Q: The target is a putative repeat protein (TIGR04042 family) from Prauserella.

Target sequence: MPEVYFHVRWPDGVSRRFYSPSTVIEEHLRTGGRYRIGDFLERTRAALVVASERVAAVHGFPCGRAAATVVALDDLATDLPADAAVLVERFDR

Starting minibinder: MNFYERSLERFEGMDERELEEEMERMERYFEEELREIFEMFRDDDDDDDRSDRAFRRAYRPFMRTYRTVRRAYLEVMRRKRR

Computed backbone of the complex, before any changes:
């Protein structure tokens, strides 16, 4: 199962690159999709949990980078207002 | 069943050689992942406390999980070597 990076334009205009250990994230986010921050976080957490569970089945313990991606997203979202939105720009494999 | 107990159960199904090989593979995976986590949070500004706190939030649970797996490994190896 190939790892993938997703590129997201944050409300400050900065595009950021995030890691997922599997392509499951592509089932939760669409290229060109614009999401409110709460919805975005919910979608990404759900996808990264699934991806990490698949890693654990193979490697015997969960994906460190999947958990780190969740931490990074939460940290970046800390000061955003509830109506803030992000734009999913593209996926790289 | 908690993660330690699941790890014990998984390792008890392996012979000593398989278990040693599995732990070596997991250690390499852990080390590579830890480097990648460090790189995710690396900042050009050495005084960025926010980046350091985020790294620790990511690092500490990952380290704890690895230590739990290693404890299960050592226990099973003790049982097999008696």
């Amino acid at each position: 199962m190939p790892e993938v990076y997703f590129h997201v334009r944050w409300p400050d205009g900065v595009s950021r690159r995030f890691y997922s250990p599997s392509t499951v994230i592509e089932e939760h986010l669409r290229t060109g999709g614009r999401y409110r921050i709460g919805d975005f976080l919910e979608r990404t957490r759900a996808a990264l949990v699934v991806a990490s569970e698949r890693v654990a089945a193979v490697h015997g313990f969960p994906c460190g980078r999947a958990a780190a991606t969740v931490v990074a997203l939460d940290d970046l979202a800390t000061d955003l207002p509830a109506d803030a939105a992000v734009l999913v720009e593209r996926f790289d494999r | 069943m908690n993660f330690y107990e699941r790890s014990l159960e998984r390792f008890e199904g392996m012979d000593e050689r398989e278990l040693e090989e599995e732990m070596e593979r997991m250690e390499r995976y852990f080390e590579e992942e830890l480097r990648e986590i460090f790189e995710m949070f690396r900042d050009d500004d050495d005084d960025d406390d926010r980046s350091d706190r985020a790294f620790r939030r990511a690092y500490r649970p990952f380290m704890r999980t690895y230590r739990t797996v290693r404890r299960a490994y050592l226990e099973v190896m003790r049982r097999k070597r008696r």

A: All structures and outcomes here are computed rather than measured, with binding changes reflecting how a predictive model rates each variant's interface.

Q: The first round is M26I/R50D/A58G/Y66L. Binder Met26 and Tyr66 rest on target Phe61, Met26 also on Gly60, Ala58 meets Ala68 and Val71, and Arg50 pairs with Asp75. What happens?

A: Predicted binding is greatly reduced, so the starting design remains the parent, the best design so far. Ile26 keeps only Phe61, Gly58 hardly reaches the target, and Asp50 and Leu66 lose contact. Thinner packing and an acid replacing Asp75's partner probably both hurt.

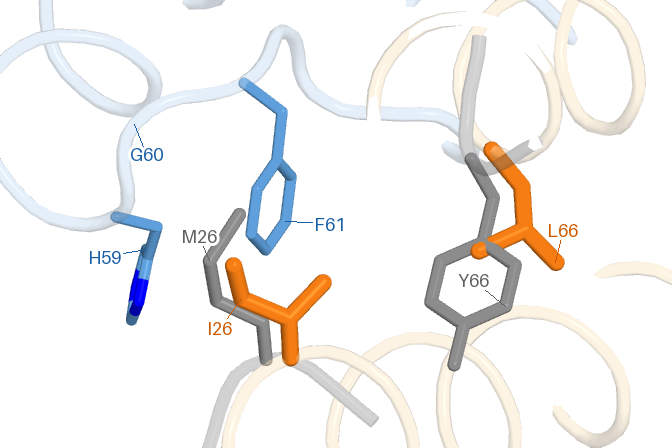
M26I and Y66L near target Gly60 and Phe61, with old side chains gray, new ones orange and target residues blue. Only one of the repeated predictions is pictured each time, with dashes for its possible hydrogen bonds; the description keeps to bonds found in a majority of the models.

Q: What about F62H/T65H? Both binder residues, in the third helix, touch target Phe61; Phe62 also meets Gly64, and Thr65 meets Pro62.

A: The pair is predicted to improve binding and becomes the parent. The histidines keep the same partners, so the contacts don't explain the gain, though flat, polar rings may suit this partly exposed loop.

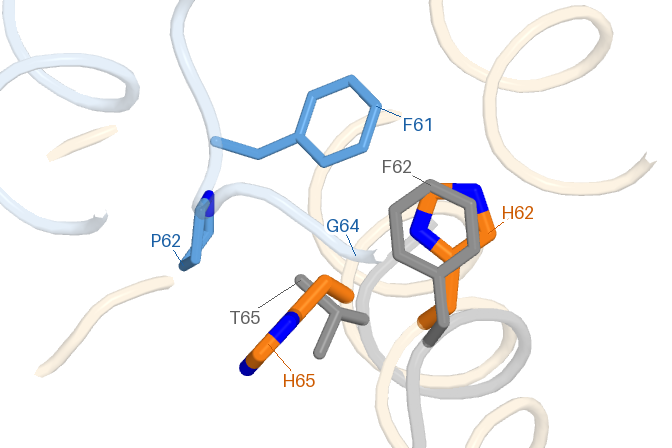
F62H and T65H beside target Phe61, Pro62 and Gly64.

Q: Next is E33Q/A54L/Y66F. Binder Glu33 forms a salt bridge and a backbone hydrogen bond with target Arg65, Ala54 grazes Val71 and Asp75, and Tyr66 now lacks a steady contact.

A: Predicted binding improves, and these changes are carried forward. Gln33 gives up the salt bridge but keeps the hydrogen bond, Leu54 packs against Val71 and Asp75, and Phe66 reaches Phe61. Binder Arg10 also gains hydrogen bonds to the backbone of target Ala57 and Val58. Fuller nonpolar packing may outweigh the lost charge pairs, which include binder Arg57's with Asp75.

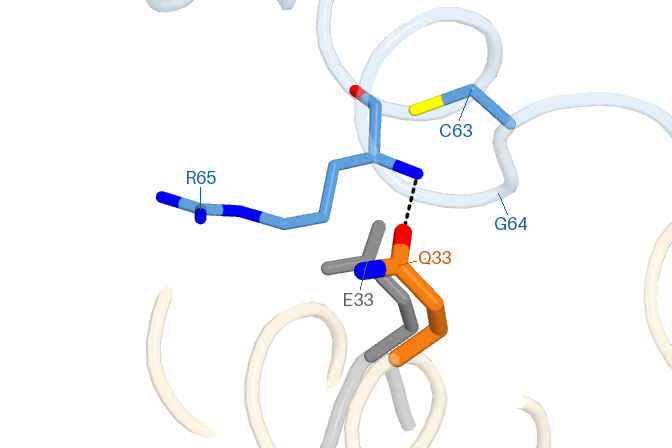
E33Q beside target Cys63, Gly64 and Arg65.

Q: And F3Y/E36G? Binder Phe3, in the first helix, covers target Gly60, Phe61 and Pro62, while Glu36 pairs with Arg65.

A: Predicted binding is about the same, and the parent stays. Tyr3 shifts onto target Ala56 and Pro62 and hydrogen-bonds to Glu53, while Gly36 only brushes Arg65 and binder Arg10 loses its hold. Gains and losses may cancel.

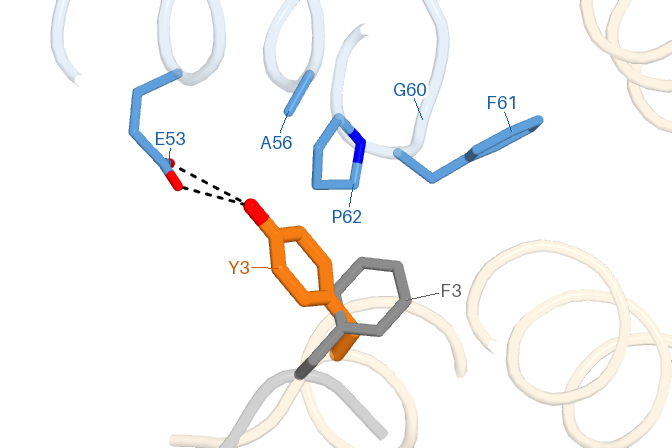
F3Y among target Glu53, Ala56, Gly60, Phe61 and Pro62.

Q: How does F41L/R53W/H62E fare? Binder Phe41 lies over target Ala68, Val71 and Ala72, Arg53 skims Asp75, and His62 touches Phe61 and Gly64.

A: It is computed to be strongly unfavorable and is dropped. Leu41 keeps its partners, Trp53 finds none, and Glu62 holds only Gly64. Binder Phe3 also leaves Phe61, so uncovering that target ring and placing a charge nearby is a plausible cause.

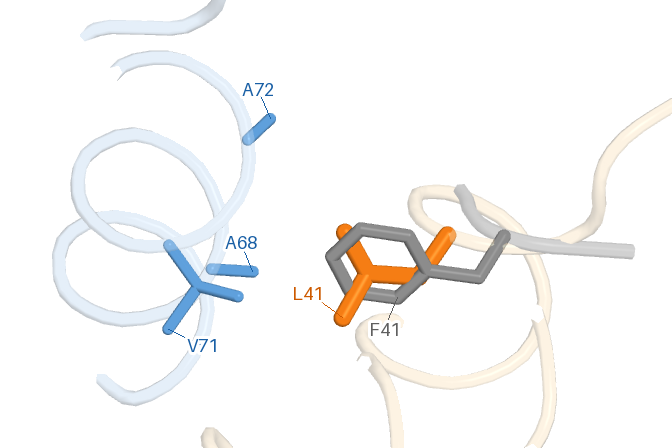
F41L over target Ala68, Val71 and Ala72.

Q: Now L19A/Y29F/M40K/P61I. In the binder, Leu19 and Pro61 have no steady target contact, Tyr29 lies against target His59 and Phe61, and Met40 against Ala68.

A: This set is predicted to improve binding and becomes the parent. Phe29 adds target Val55, Ile61 reaches Ala67, Lys40 keeps Ala68, and Ala19 makes no contact. Binder Arg53 now pairs with Asp75. Wider nonpolar coverage may help, as may removing a proline from the third helix, but no change is tested alone.

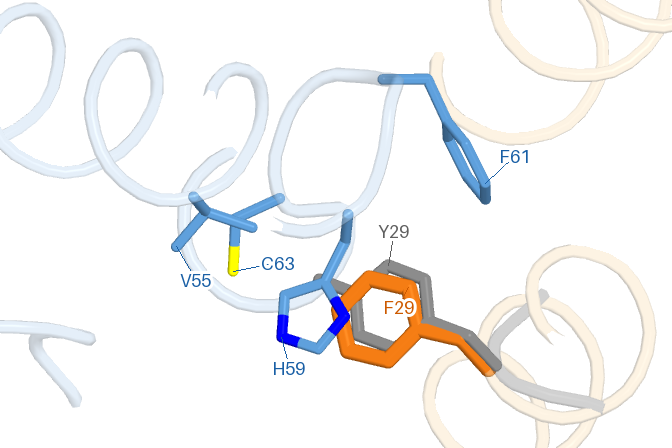
Y29F beside target Val55, His59, Phe61 and Cys63.

Q: What does M26Q/V69A do? Binder Met26 touches target Gly60 and Phe61, and Val69 touches Phe61.

A: It leaves predicted binding essentially unchanged and is not kept. Gln26 retains both partners, while Ala69 scarcely meets the loop. Glutamine's similar length probably lets it stand in for methionine.

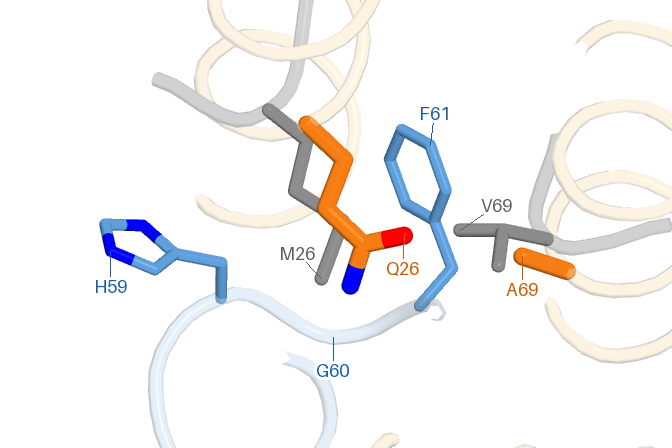
M26Q and V69A around target His59, Gly60 and Phe61.

Q: Consider F29V/Q33R/R57H. Binder Phe29 spans target Val55, His59 and Phe61, Gln33 hydrogen-bonds to Arg65's backbone, and Arg57 leans on Val71.

A: The changes are predicted to impair binding severely, so the parent stands. The model cannot place this binder reliably, leaving new contacts unknown. Valine likely covers too little surface, and Arg33 would face the target's like-charged Arg65.

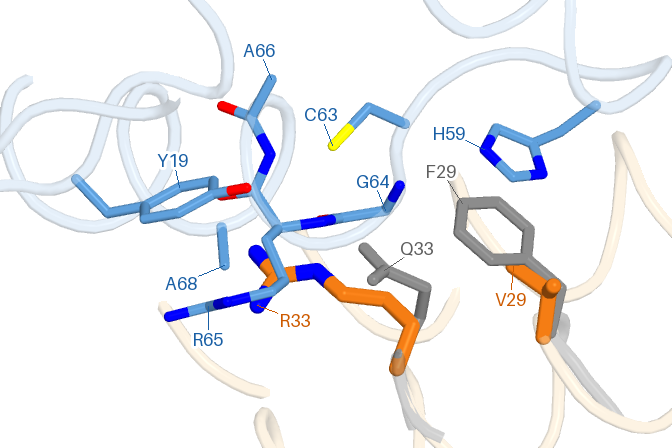
Q33R and F29V, overlaid on the parent's pose, near target His59, Gly64 and Arg65.

Q: What of I37Y/H62R? Binder Ile37 sits against target Gly64, Arg65 and Ala68, and His62 against Phe61 and Gly64.

A: Predicted binding falls sharply, and the pair is discarded. No dependable arrangement emerges. Target Gly64 has no side chain and lets the helices approach closely, so tyrosine and arginine may be too large to fit there.

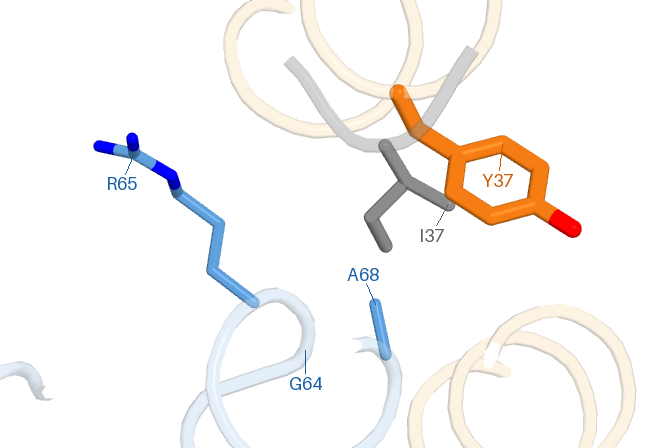
I37Y, overlaid on the parent's pose, against target Gly64, Arg65 and Ala68.

Q: Then comes F41I/R53Y/A58K. Binder Phe41 covers target Ala68, Val71 and Ala72, Arg53 pairs with Asp75, and Ala58 touches Ala68.

A: This is computed to be highly unfavorable, and the parent is retained. Ile41 and Tyr53 have no steady contact, while Lys58 meets Ala68 and Val71. Binder Lys40 and Leu54 lose their grip on those same residues, suggesting that the long lysine pries the surfaces apart, though the lost ring and salt bridge may matter too.

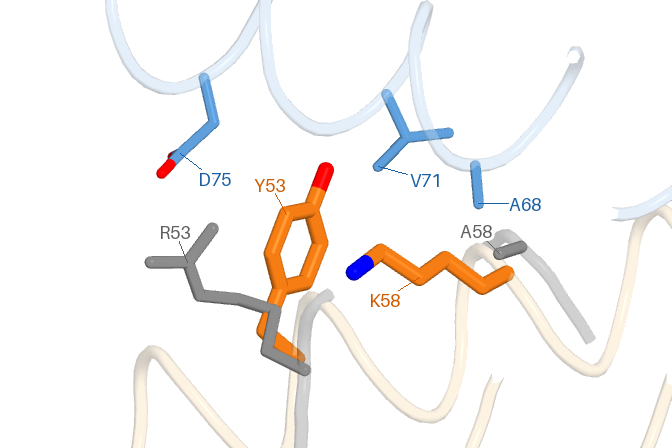
A58K and R53Y near target Ala68, Val71 and Asp75.

Q: And M1P/R42F/Y59A? None of these binder residues steadily touches the target.

A: Predicted binding hardly moves, and the parent stays. The replacements make no contact either, which probably explains their small effect despite some loosening at binder Ile37 and Phe41.

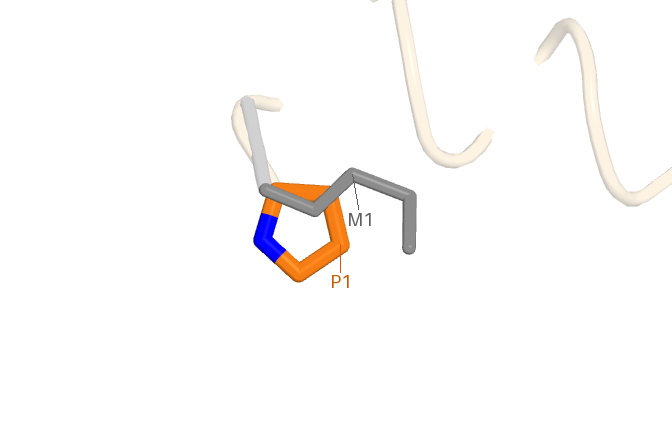
M1P, with no target residue close enough to be drawn.

Q: Take R10N/R25Y/M26F/F29G. Binder Arg10 hydrogen-bonds to the backbone of target Ala57 and Val58, Arg25 hydrogen-bonds to His59, and Met26 and Phe29 flank Phe61.

A: Predicted binding is much reduced, so nothing is kept. The binder's placement becomes uncertain. Glycine removes a whole ring and tends to weaken helices, and both arginines' hydrogen bonds are at risk, but these effects cannot be separated.

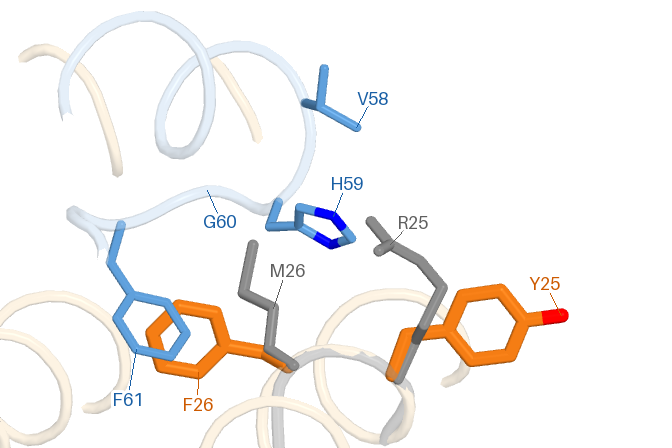
M26F and R25Y, overlaid on the parent's pose, near target Val58, His59, Gly60 and Phe61.

Q: How about M26R/D49A/H62N/H65F? Binder Met26, His62 and His65 all touch target Phe61, while Asp49 has no steady contact.

A: The combination is predicted to impair binding greatly and is set aside. Arg26 hydrogen-bonds to target Gly60's backbone, Asn62 keeps Gly64, Phe65 keeps Pro62, and Ala49 touches nothing. None of them holds Phe61, and the new bond apparently cannot make up for that.

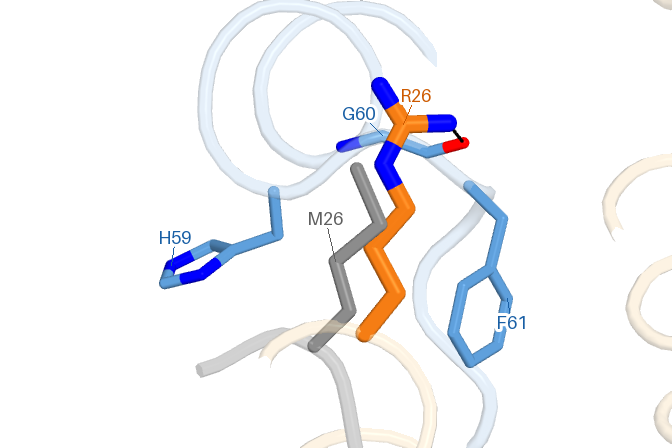
M26R beside target His59, Gly60 and Phe61.

Q: Next, Q33K/F41W. Binder Gln33 bonds to target Arg65's backbone, and Phe41 rests on Ala68, Val71 and Ala72.

A: The pair is computed to be very unfavorable, leaving the parent in place. The model settles on no trustworthy complex. Lysine, like arginine earlier, would put positive charge beside target Arg65, and tryptophan may overfill a shallow patch.

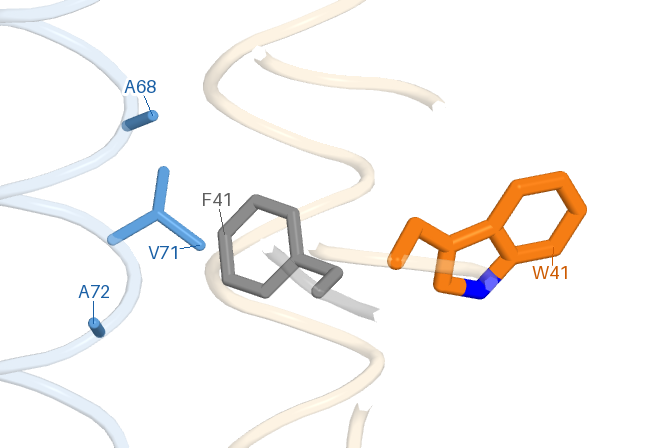
F41W, overlaid on the parent's pose, over target Ala68, Val71 and Ala72.

Q: What follows from A19L/I37L/F66Y? Binder Ala19 has no target contact, Ile37 meets target Gly64, Arg65 and Ala68, and Phe66 meets Phe61.

A: Predicted binding drops steeply, and the changes are not adopted. Leu19 remains out of contact and Tyr66 still touches Phe61, but Leu37 keeps only Gly64. Binder Gln33's hydrogen bond moves from Arg65 to Gly64, and Arg25 releases His59. Leucine's different branching may shift the helix, although the other changes could contribute.

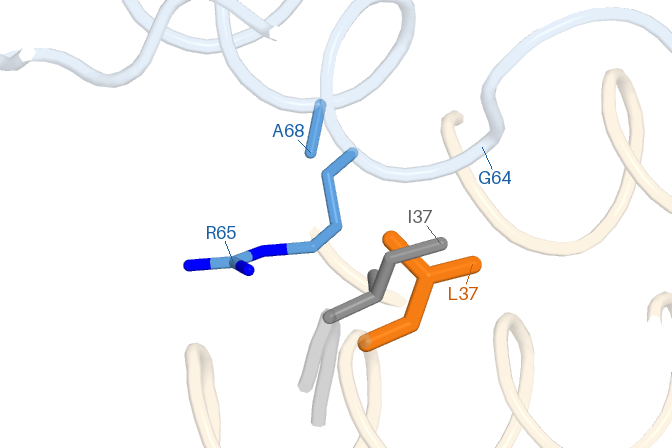
I37L against target Gly64, Arg65 and Ala68.

Q: And R6L/V69A? Binder Arg6 has no steady contact, and Val69 touches target Phe61.

A: Predicted binding is effectively unchanged, so the parent stays. Leu6 makes no contact, and Ala69 only grazes Gly60 and Phe61. As in the earlier V69A round, the valine seems dispensable.

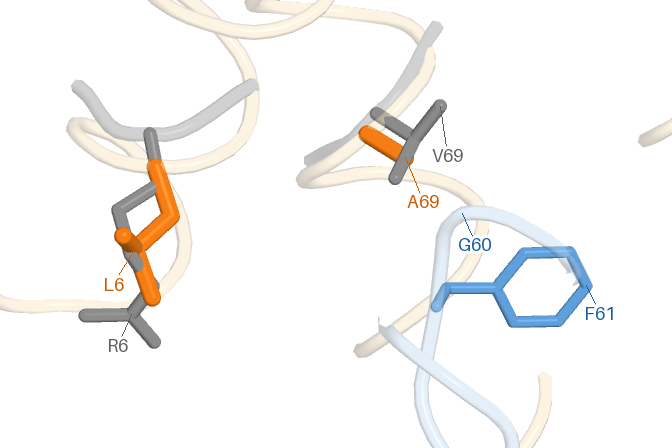
V69A and R6L, with target Gly60 and Phe61.

Q: Which design is best overall?

A: The one combining F62H/T65H, E33Q/A54L/Y66F and L19A/Y29F/M40K/P61I. Its predicted binding is greatly improved over the start, and its interface is modelled with confidence.

Final sequence: MNFYERSLERFEGMDEREAEEEMERMERFFEEQLREIFEKFRDDDDDDDRSDRLFRRAYRIHMRHFRTVRRAYLEVMRRKRR

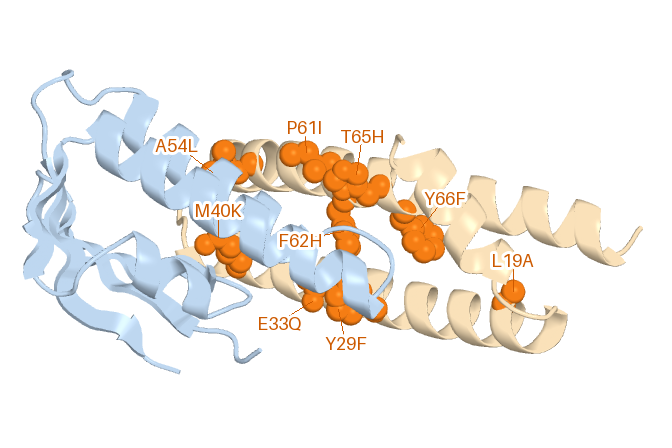
The whole final complex, with the target pale blue, the binder pale orange and side chains that differ from the start as orange spheres.

Q: What does this target want from a binder?

A: The predictions favor enclosing target Phe61 with rings, namely binder Phe3, Phe29, Phe30, His62, His65 and Phe66, alongside methionine or glutamine at 26. Along the target helix from Gly64 to Ala72, they favor closely fitted nonpolar side chains: binder Ile37, Phe41, Leu54, Ile61 and a small Ala58. At the edges, binder Arg10 and Arg25 supply hydrogen bonds, Gln33 and Glu36 meet target Arg65, and Arg50 and Arg53 pair with Asp75.

They disfavor positive charge at binder position 33, an acid at 50, loss of the ring at 29 or 62, and reshaping at 37, 41 or 58. Because changes come in groups, each of these preferences remains an inference.